Scientist: How does a nanobody grip a loop that mixes oily side chains with exposed backbone groups, with charged residues nearby? That is the problem at this site on (+)-lariciresinol reductase.

The target: MGDALEPGRITFDDKMVVRKAIGEANIPFTYVVANCFACYFLAGLCQLFQFLPARDSVVFLGDANQKAIFVDEDDIATYTIKTIDDPTTLNKTLHLRPPKNILSQKEVVQTWEKLIGKELQKSTLSKEDFLASMKEYGYEDQVGLGHYYNVCYEGCLANFEIGEDEEEASKLYPEVNYTTAEDYLKRYV

The starting nanobody: EVKLVESGGGLVQPGGSLRLSCAASGSKERIKEMGWYRQTPGKQRDLVADINLLGLTDYGDSVKGRFTISRDNTKNTVYLQMNSLKPEDTAVYYCYGHLGILSFYWGQGTQVTVSS

Computed backbone of the complex, before any changes:
């Protein structure tokens, strides 16, 4: 019963695309960088081990204000295909940062509450309690928990500047109508 | 292959109680999220109760306060204690589970009938 795609599986697939582009020395390349959550994290309202949005209560990770970037896996594929013959991406790095999907957990929850017409009860999981709970999980789960920690408590993904040899995909391809966080969450109402 | 097997359904009078069980087999890993949906003929499945590995629970509005979900992570088993049952609780109750985003499994369902 093979391994299912875990919350970090789309990140793994993104690395494989980048790795294939790098693996040929002296071959023109485009790196596609998706330092982001897949949109299925939205379904769980950014909560651990949650794949369906809660209708009653939610656990905030810390103050829930750290921004994350959410990209639908179909949009990752669309942007990747767009780069194949695009000279503006030759030997460049392409970042996937759709502007409407740069959201904190608090903003994700607010969007969900608006869609269902109900405020959830909130509680907080402190940084200390999060780190303490990591010891209770196996290695595979600890890798995913570490990613959650870096994004949700340290804000690592949202602090990245785009350099001179780098582009942002939604800006380069405005014709792509990417899935917004709200569009994704509407599937669950 | 992961399989979910429900048990505990049946006929009960209004005001009565039932306890449903759902056992998962065929998985080495603990199932990350488990729960119950129910369906009456001609309608969409409705969320009844949900529980994840951290013990966070979620309930449908119509059952909140009457139903309690719990789990035994060592057995990959989820339970639904249903109290103060009403005729409108009559439905097929389906267990579900997630190992990950694409590893979603349904049970075959168990009938709960609440009538005099």
């Amino acid at each position: 019963m093979g391994d299912a795609l875990e919350p970090g599986r789309i990140t793994f697939d993104d690395k494989m695309v980048v790795r294939k582009a790098i693996g040929e020395a002296n071959i023109p390349f485009t790196y596609v960088v998706a330092n982001c959550f897949a949109c299925y994290f939205l379904a769980g309202l950014c909560q651990l081990f949650q794949f369906l949005p809660a209708r009653d209560s939610v656990v905030f990770l810390g103050d829930a204000n750290q921004k994350a970037i959410f990209v639908d896996e179909d949009d990752i594929a669309t942007y990747t295909i767009k780069t194949i013959d695009d000279p503006t991406t030759l030997n460049k790095t392409l970042h996937l940062r759709p502007p409407k999907n740069i959201l904190s957990q608090k903003e994700v929850v607010q969007t969900w509450e608006k869609l269902i017409g109900k405020e959830l009860q909130k509680s907080t999981l402190s940084k200390e309690d999060f780190l303490a709970s990591m010891k209770e999980y196996g290695y595979e789960d600890q890798v995913g928990l570490g990613h959650y920690y870096n994004v949700c408590y340290e804000g690592c993904l949202a602090n990245f500047e785009i350099g001179e040899d780098e582009e942002e995909a939604s800006k380069l391809y405005p014709e792509v109508n990417y899935t917004t966080a709200e569009d994704y969450l509407k599937r669950y109402v | 292959e992961v399989k979910l097997v429900e048990s505990g359904g049946g006929l009960v009078q209004p005001g009565g109680s039932l306890r449903l069980s759902c056992a998962a087999s065929g998985s080495k890993e603990r199932i990350k999220e488990m729960g119950w949906y129910r369906q009456t003929p001609g309608k969409q499945r409705d969320l009844v109760a949900d529980i994840n590995l951290l013990g966070l629970t979620d309930y449908g509005d119509s059952v909140k306060g009457r139903f309690t979900i719990s789990r035994d992570n060592t057995k990959n088993t989820v339970y639904l204690q249903m109290n103060s049952l009403k005729p409108e609780d009559t439905a097929v109750y389906y267990c579900y589970g997630h190992l990950g985003i694409l590893s979603f499994y349904w049970g075959q369902g168990t009938q709960v009938t609440v009538s005099s």

Colleague: It has to balance packing against hydrogen bonding. All structures and outcomes here are computed predictions, with nothing measured experimentally. Numbering runs sequentially along each chain, without an antibody scheme, and the incumbent is the best design so far.

Scientist: The binder's H98, in CDR3, rests against target F51. How would H98->F change the interaction?

Colleague: It is predicted to strengthen it, so this variant becomes the incumbent. F98 contacts both target F51 and L52. A nonpolar ring probably suits that oily pair better than histidine does.

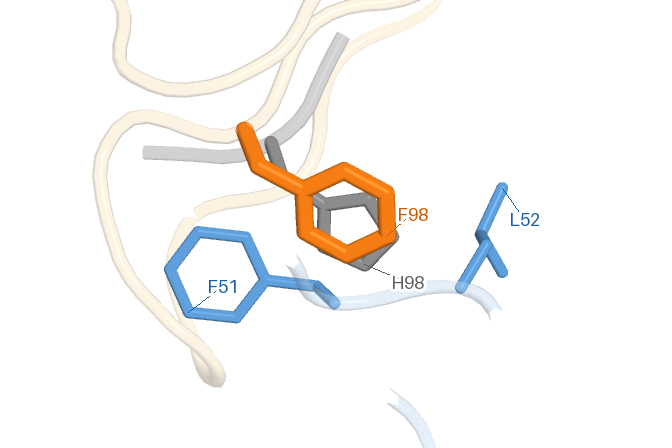
H98->F near target F51 and L52, with the old side chain gray, the new one orange and target residues blue. These views use one predicted model apiece and draw its polar contacts as dashes; the text counts only contacts that most of the models share.

Scientist: Binder L53, in CDR2, lies against target F49 and Y137. Is binding preserved, improved or reduced following L53->G?

Colleague: Reduced, in the prediction, so leucine stays. The glycine backbone hydrogen-bonds to target Y137, but the side-chain packing disappears and binder L54 loses target F49. The new bond apparently cannot replace that hydrophobic cover.

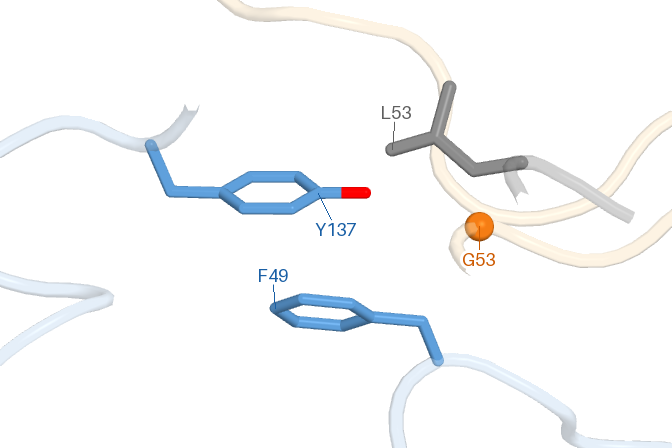
L53->G with target F49 and Y137.

Scientist: In CDR1, E33 touches target Q50 and F51, hydrogen-bonding to Q50 and the backbone of F51 and L52. How does E33->M compare with the incumbent?

Colleague: It probably matches it, and is not adopted. Methionine gives up those bonds but lies against all three residues, while binder N52 gains a bond to the target's L48 backbone. These gains may offset the loss.

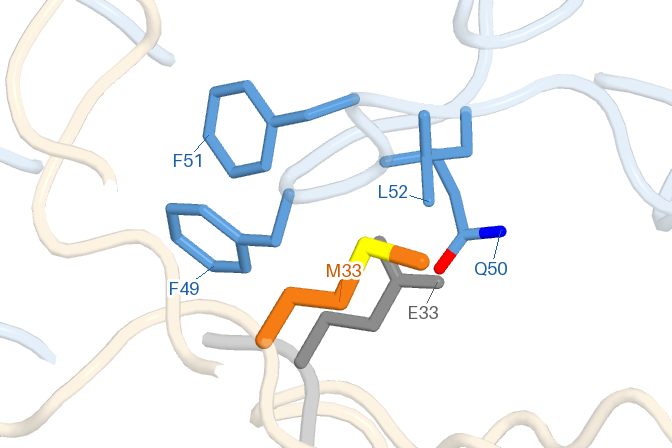
E33->M beside target F49, Q50, F51 and L52.

Scientist: In CDR3, G100 grazes target F51, and I101 contacts target Y40 and F51. What would G100->N with I101->P do to the interaction?

Colleague: They are expected to strengthen it, and both carry forward. N100 only brushes target Y40 and F51, while P101 contacts both and adds C39. Proline may also stiffen the loop, though this variant cannot separate the two changes.

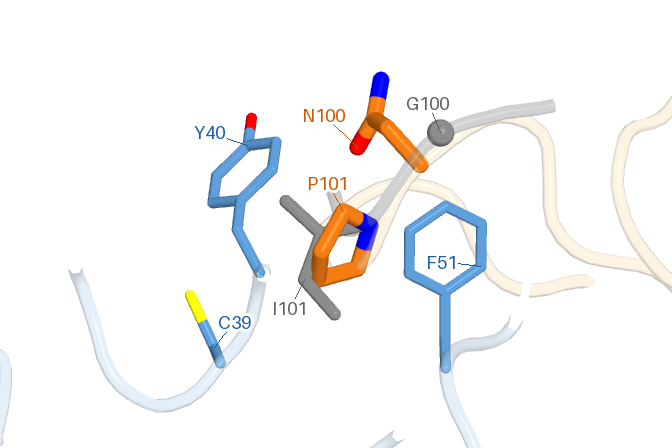
G100->N and I101->P with target C39, Y40 and F51.

Scientist: Binder E33 bonds to target Q50 and the adjacent backbone. D58, in CDR2, touches target A54 and R55 and bonds to the backbone of R55 and D56. How does binding fare after E33->V with D58->E?

Colleague: Predicted binding is greatly reduced, and neither is kept. V33 touches only target F51, E58 loses the D56 backbone bond, and binder D61 loses its salt bridge to target K118. Both replacements may have the wrong reach, but their shares of the loss are unknown.

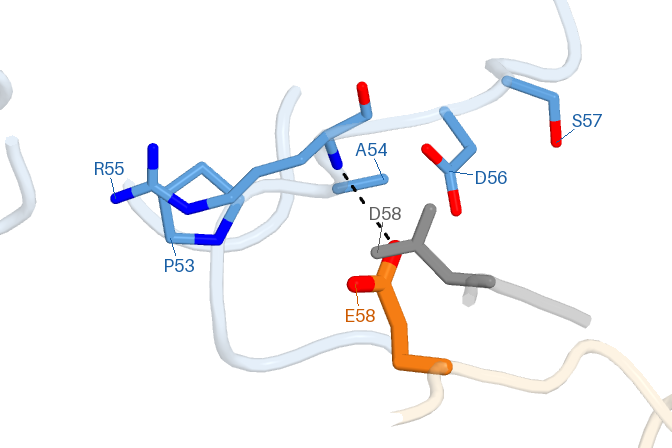
D58->E beside target A54, R55, D56 and S57.

Scientist: Y96, in CDR3, leans on target L52. How does Y96->L measure up to the incumbent?

Colleague: It probably performs alike, so tyrosine remains. Leucine hardly reaches target L52, suggesting that this particular contact contributes little.

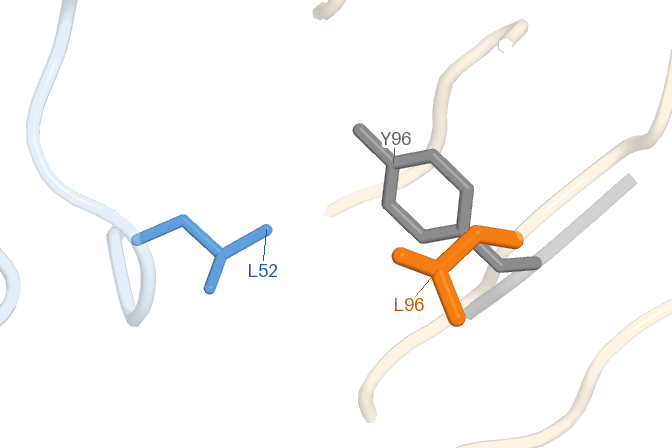
Y96->L with target L52.

Scientist: R30, in CDR1, has no stable target contact. How would R30->M affect the interaction?

Colleague: The prediction shows no real difference, and arginine stays. Methionine finds no steady partner either, which probably explains the result.

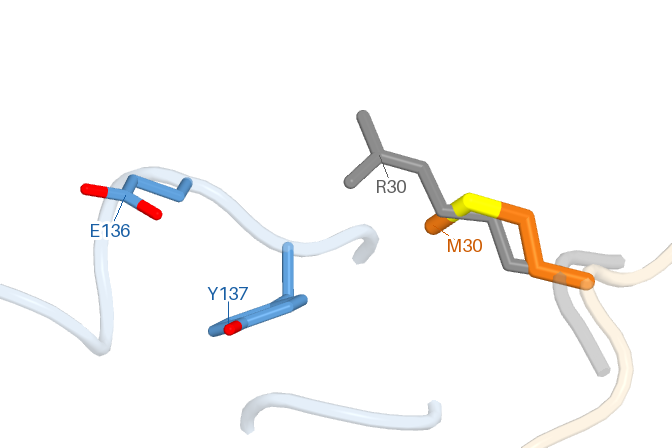
R30->M near target E136 and Y137.

Scientist: Binder E33 still bonds to target Q50 and the F51 and L52 backbone. Does E33->D preserve, improve or reduce binding?

Colleague: It reduces modelled binding and is dropped. Aspartate touches target F51 and bonds to its backbone, but loses Q50 and L52. Since methionine is tolerated, length seems to matter more than charge.

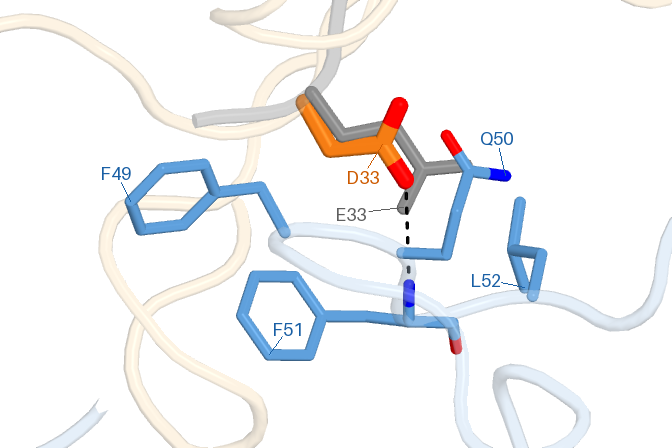
E33->D with target F49, Q50, F51 and L52.

Scientist: N52, in CDR2, touches target F49 and hydrogen-bonds to Q50 and the L48 backbone. How do you rate N52->Y against the incumbent?

Colleague: It probably underperforms by a wide margin, so asparagine stays. Tyrosine trades those contacts for packing against target Q50 and a bond to the target's L52 backbone. Binder E33 also loses its Q50 bond. The bulky ring likely disrupts a closely fitted polar arrangement.

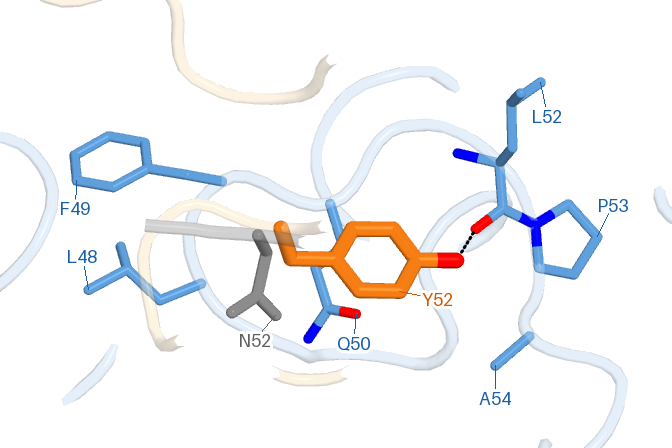
N52->Y among target L48, F49, Q50 and L52.

Scientist: L56, also in CDR2, sits against target V59. How would L56->Y alter the interaction?

Colleague: It is computed to strengthen it, making this the incumbent. Tyrosine contacts the same valine. Its broader ring might cover that surface better, but the contacts alone don't explain the gain.

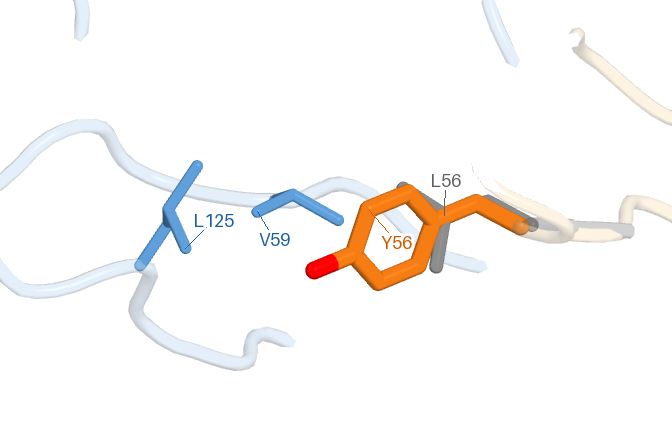
L56->Y with target V59 and L125.

Scientist: Return to binder N52, which engages target L48, F49 and Q50. What happens to binding following N52->L?

Colleague: It falls sharply in the prediction, and the incumbent stands. Leucine merely rests against target Q50, while binder E33, L53 and L54 each lose an interaction with that loop. Leucine is much nearer asparagine's size than tyrosine is, so the polar amide itself probably matters.

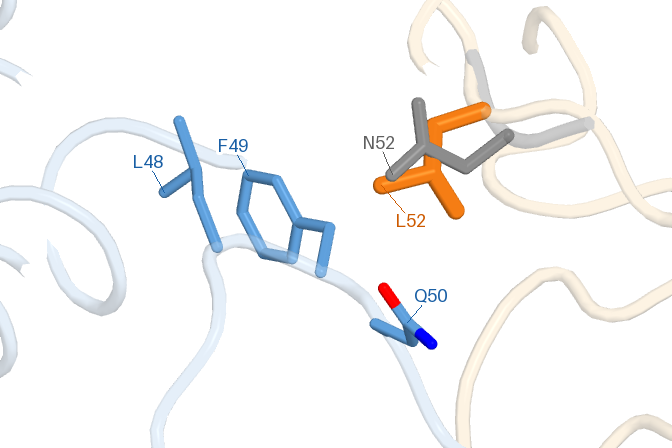
N52->L beside target L48, F49 and Q50.

Scientist: Binder R30 now skims target E136, Y137 and D141. How does R30->K compare with the incumbent?

Colleague: It probably equals it, and is not retained. Lysine keeps the charge but has no lasting contact, so those glancing encounters appear dispensable.

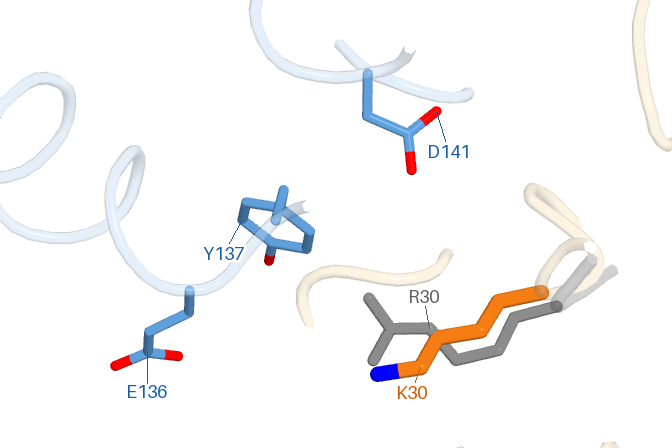
R30->K near target E136, Y137 and D141.

Scientist: Given binder E33's bonds to target Q50 and the F51 and L52 backbone, how would E33->Q change the interaction?

Colleague: It is expected to stay about the same, so glutamate remains. Glutamine keeps the bonds to target Q50 and F51 but not L52, and binder N52 loses its Q50 bond. Again, reaching Q50 seems more important than carrying a charge.

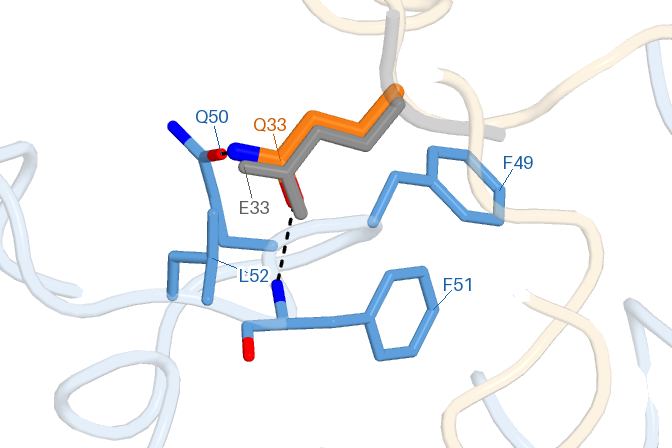
E33->Q alongside target F49, Q50, F51 and L52.

Scientist: Binder F98 contacts target F51 and L52, and binder P101 contacts target C39, Y40 and F51. Is binding preserved, improved or reduced by F98->I with P101->I?

Colleague: Preserved, by prediction, and the incumbent is unchanged. I98 keeps the same partners, I101 loses target C39, and binder F104 picks up target L52. This patch seems to accept different nonpolar shapes, although opposing effects could be cancelling.

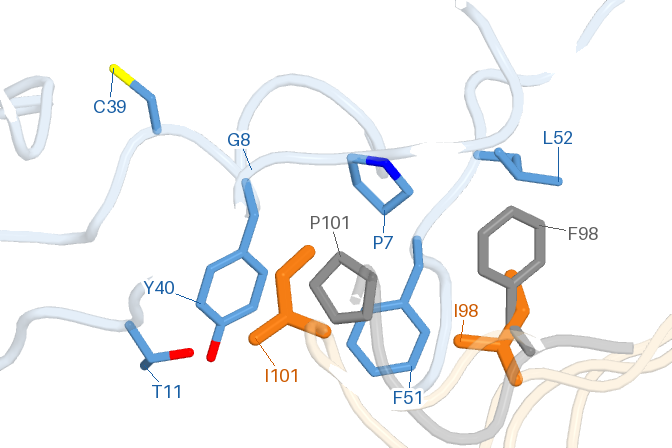
F98->I and P101->I with target C39, Y40, F51 and L52.

Scientist: Binder R30 only brushes target E136, Y137 and D141, while F98 lies on target F51 and L52. How does R30->I with F98->W stand against the incumbent?

Colleague: It probably falls short, and both are discarded. I30 has no persistent contact, and W98 keeps the same partners, so the contacts give no clear cause. Other changes at position 30 are neutral, which makes tryptophan's bulk a suspect, though an unproven one.

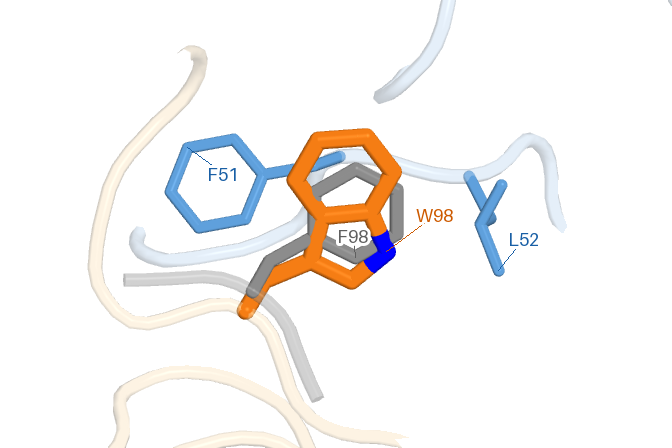
F98->W beside target F51 and L52.

Scientist: L54, in CDR2, touches target L48, F49 and Y137. What would L54->V do to the interaction?

Colleague: Likely nothing appreciable, according to the prediction, so leucine stays. Valine loses target Y137 but holds L48 and F49, which seems sufficient.

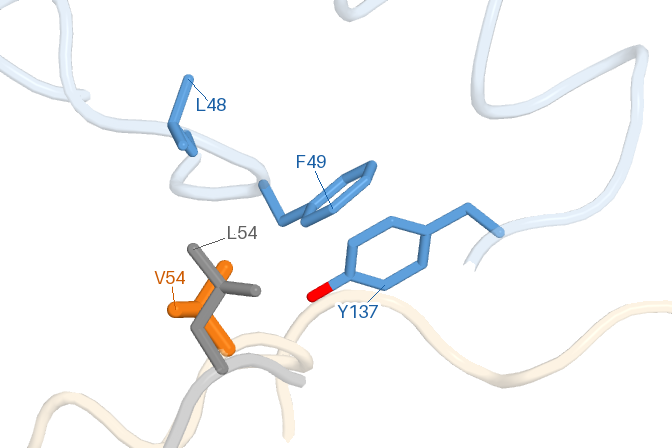
L54->V with target L48, F49 and Y137.

Scientist: Which design comes out best overall?

Colleague: The one carrying L56->Y, H98->F, G100->N and I101->P. It is predicted to be far better than the start, with moderate confidence in the modelled interface.

Its sequence: EVKLVESGGGLVQPGGSLRLSCAASGSKERIKEMGWYRQTPGKQRDLVADINLLGYTDYGDSVKGRFTISRDNTKNTVYLQMNSLKPEDTAVYYCYGFLNPLSFYWGQGTQVTVSS

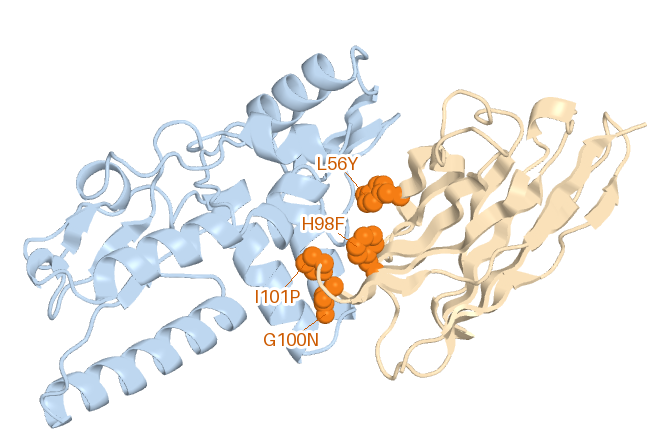
The final complex, with the target pale blue, the binder pale orange and side chains that differ from the start as orange spheres.

Scientist: So what does this target want from a binder?

Colleague: The predictions favor a precise polar fit to the target loop from L48 to L52, surrounded by hydrophobic packing. On the binder, that means asparagine at 52 and a side chain at 33 long enough to reach target Q50, such as glutamate, glutamine or methionine. Around these, they favor leucine at 53, leucine or valine at 54, tyrosine at 56, and nonpolar residues at 98 and 101 against target F51. The best design also keeps D58 bonded to target backbone, with salt bridges from binder K32, D61 and K64. Positions 30 and 96 look more forgiving.

They argue against leucine or tyrosine at 52, glycine at 53 and aspartate at 33. Valine at 33, glutamate at 58 and tryptophan at 98 also deserve caution, although each appears only alongside another change.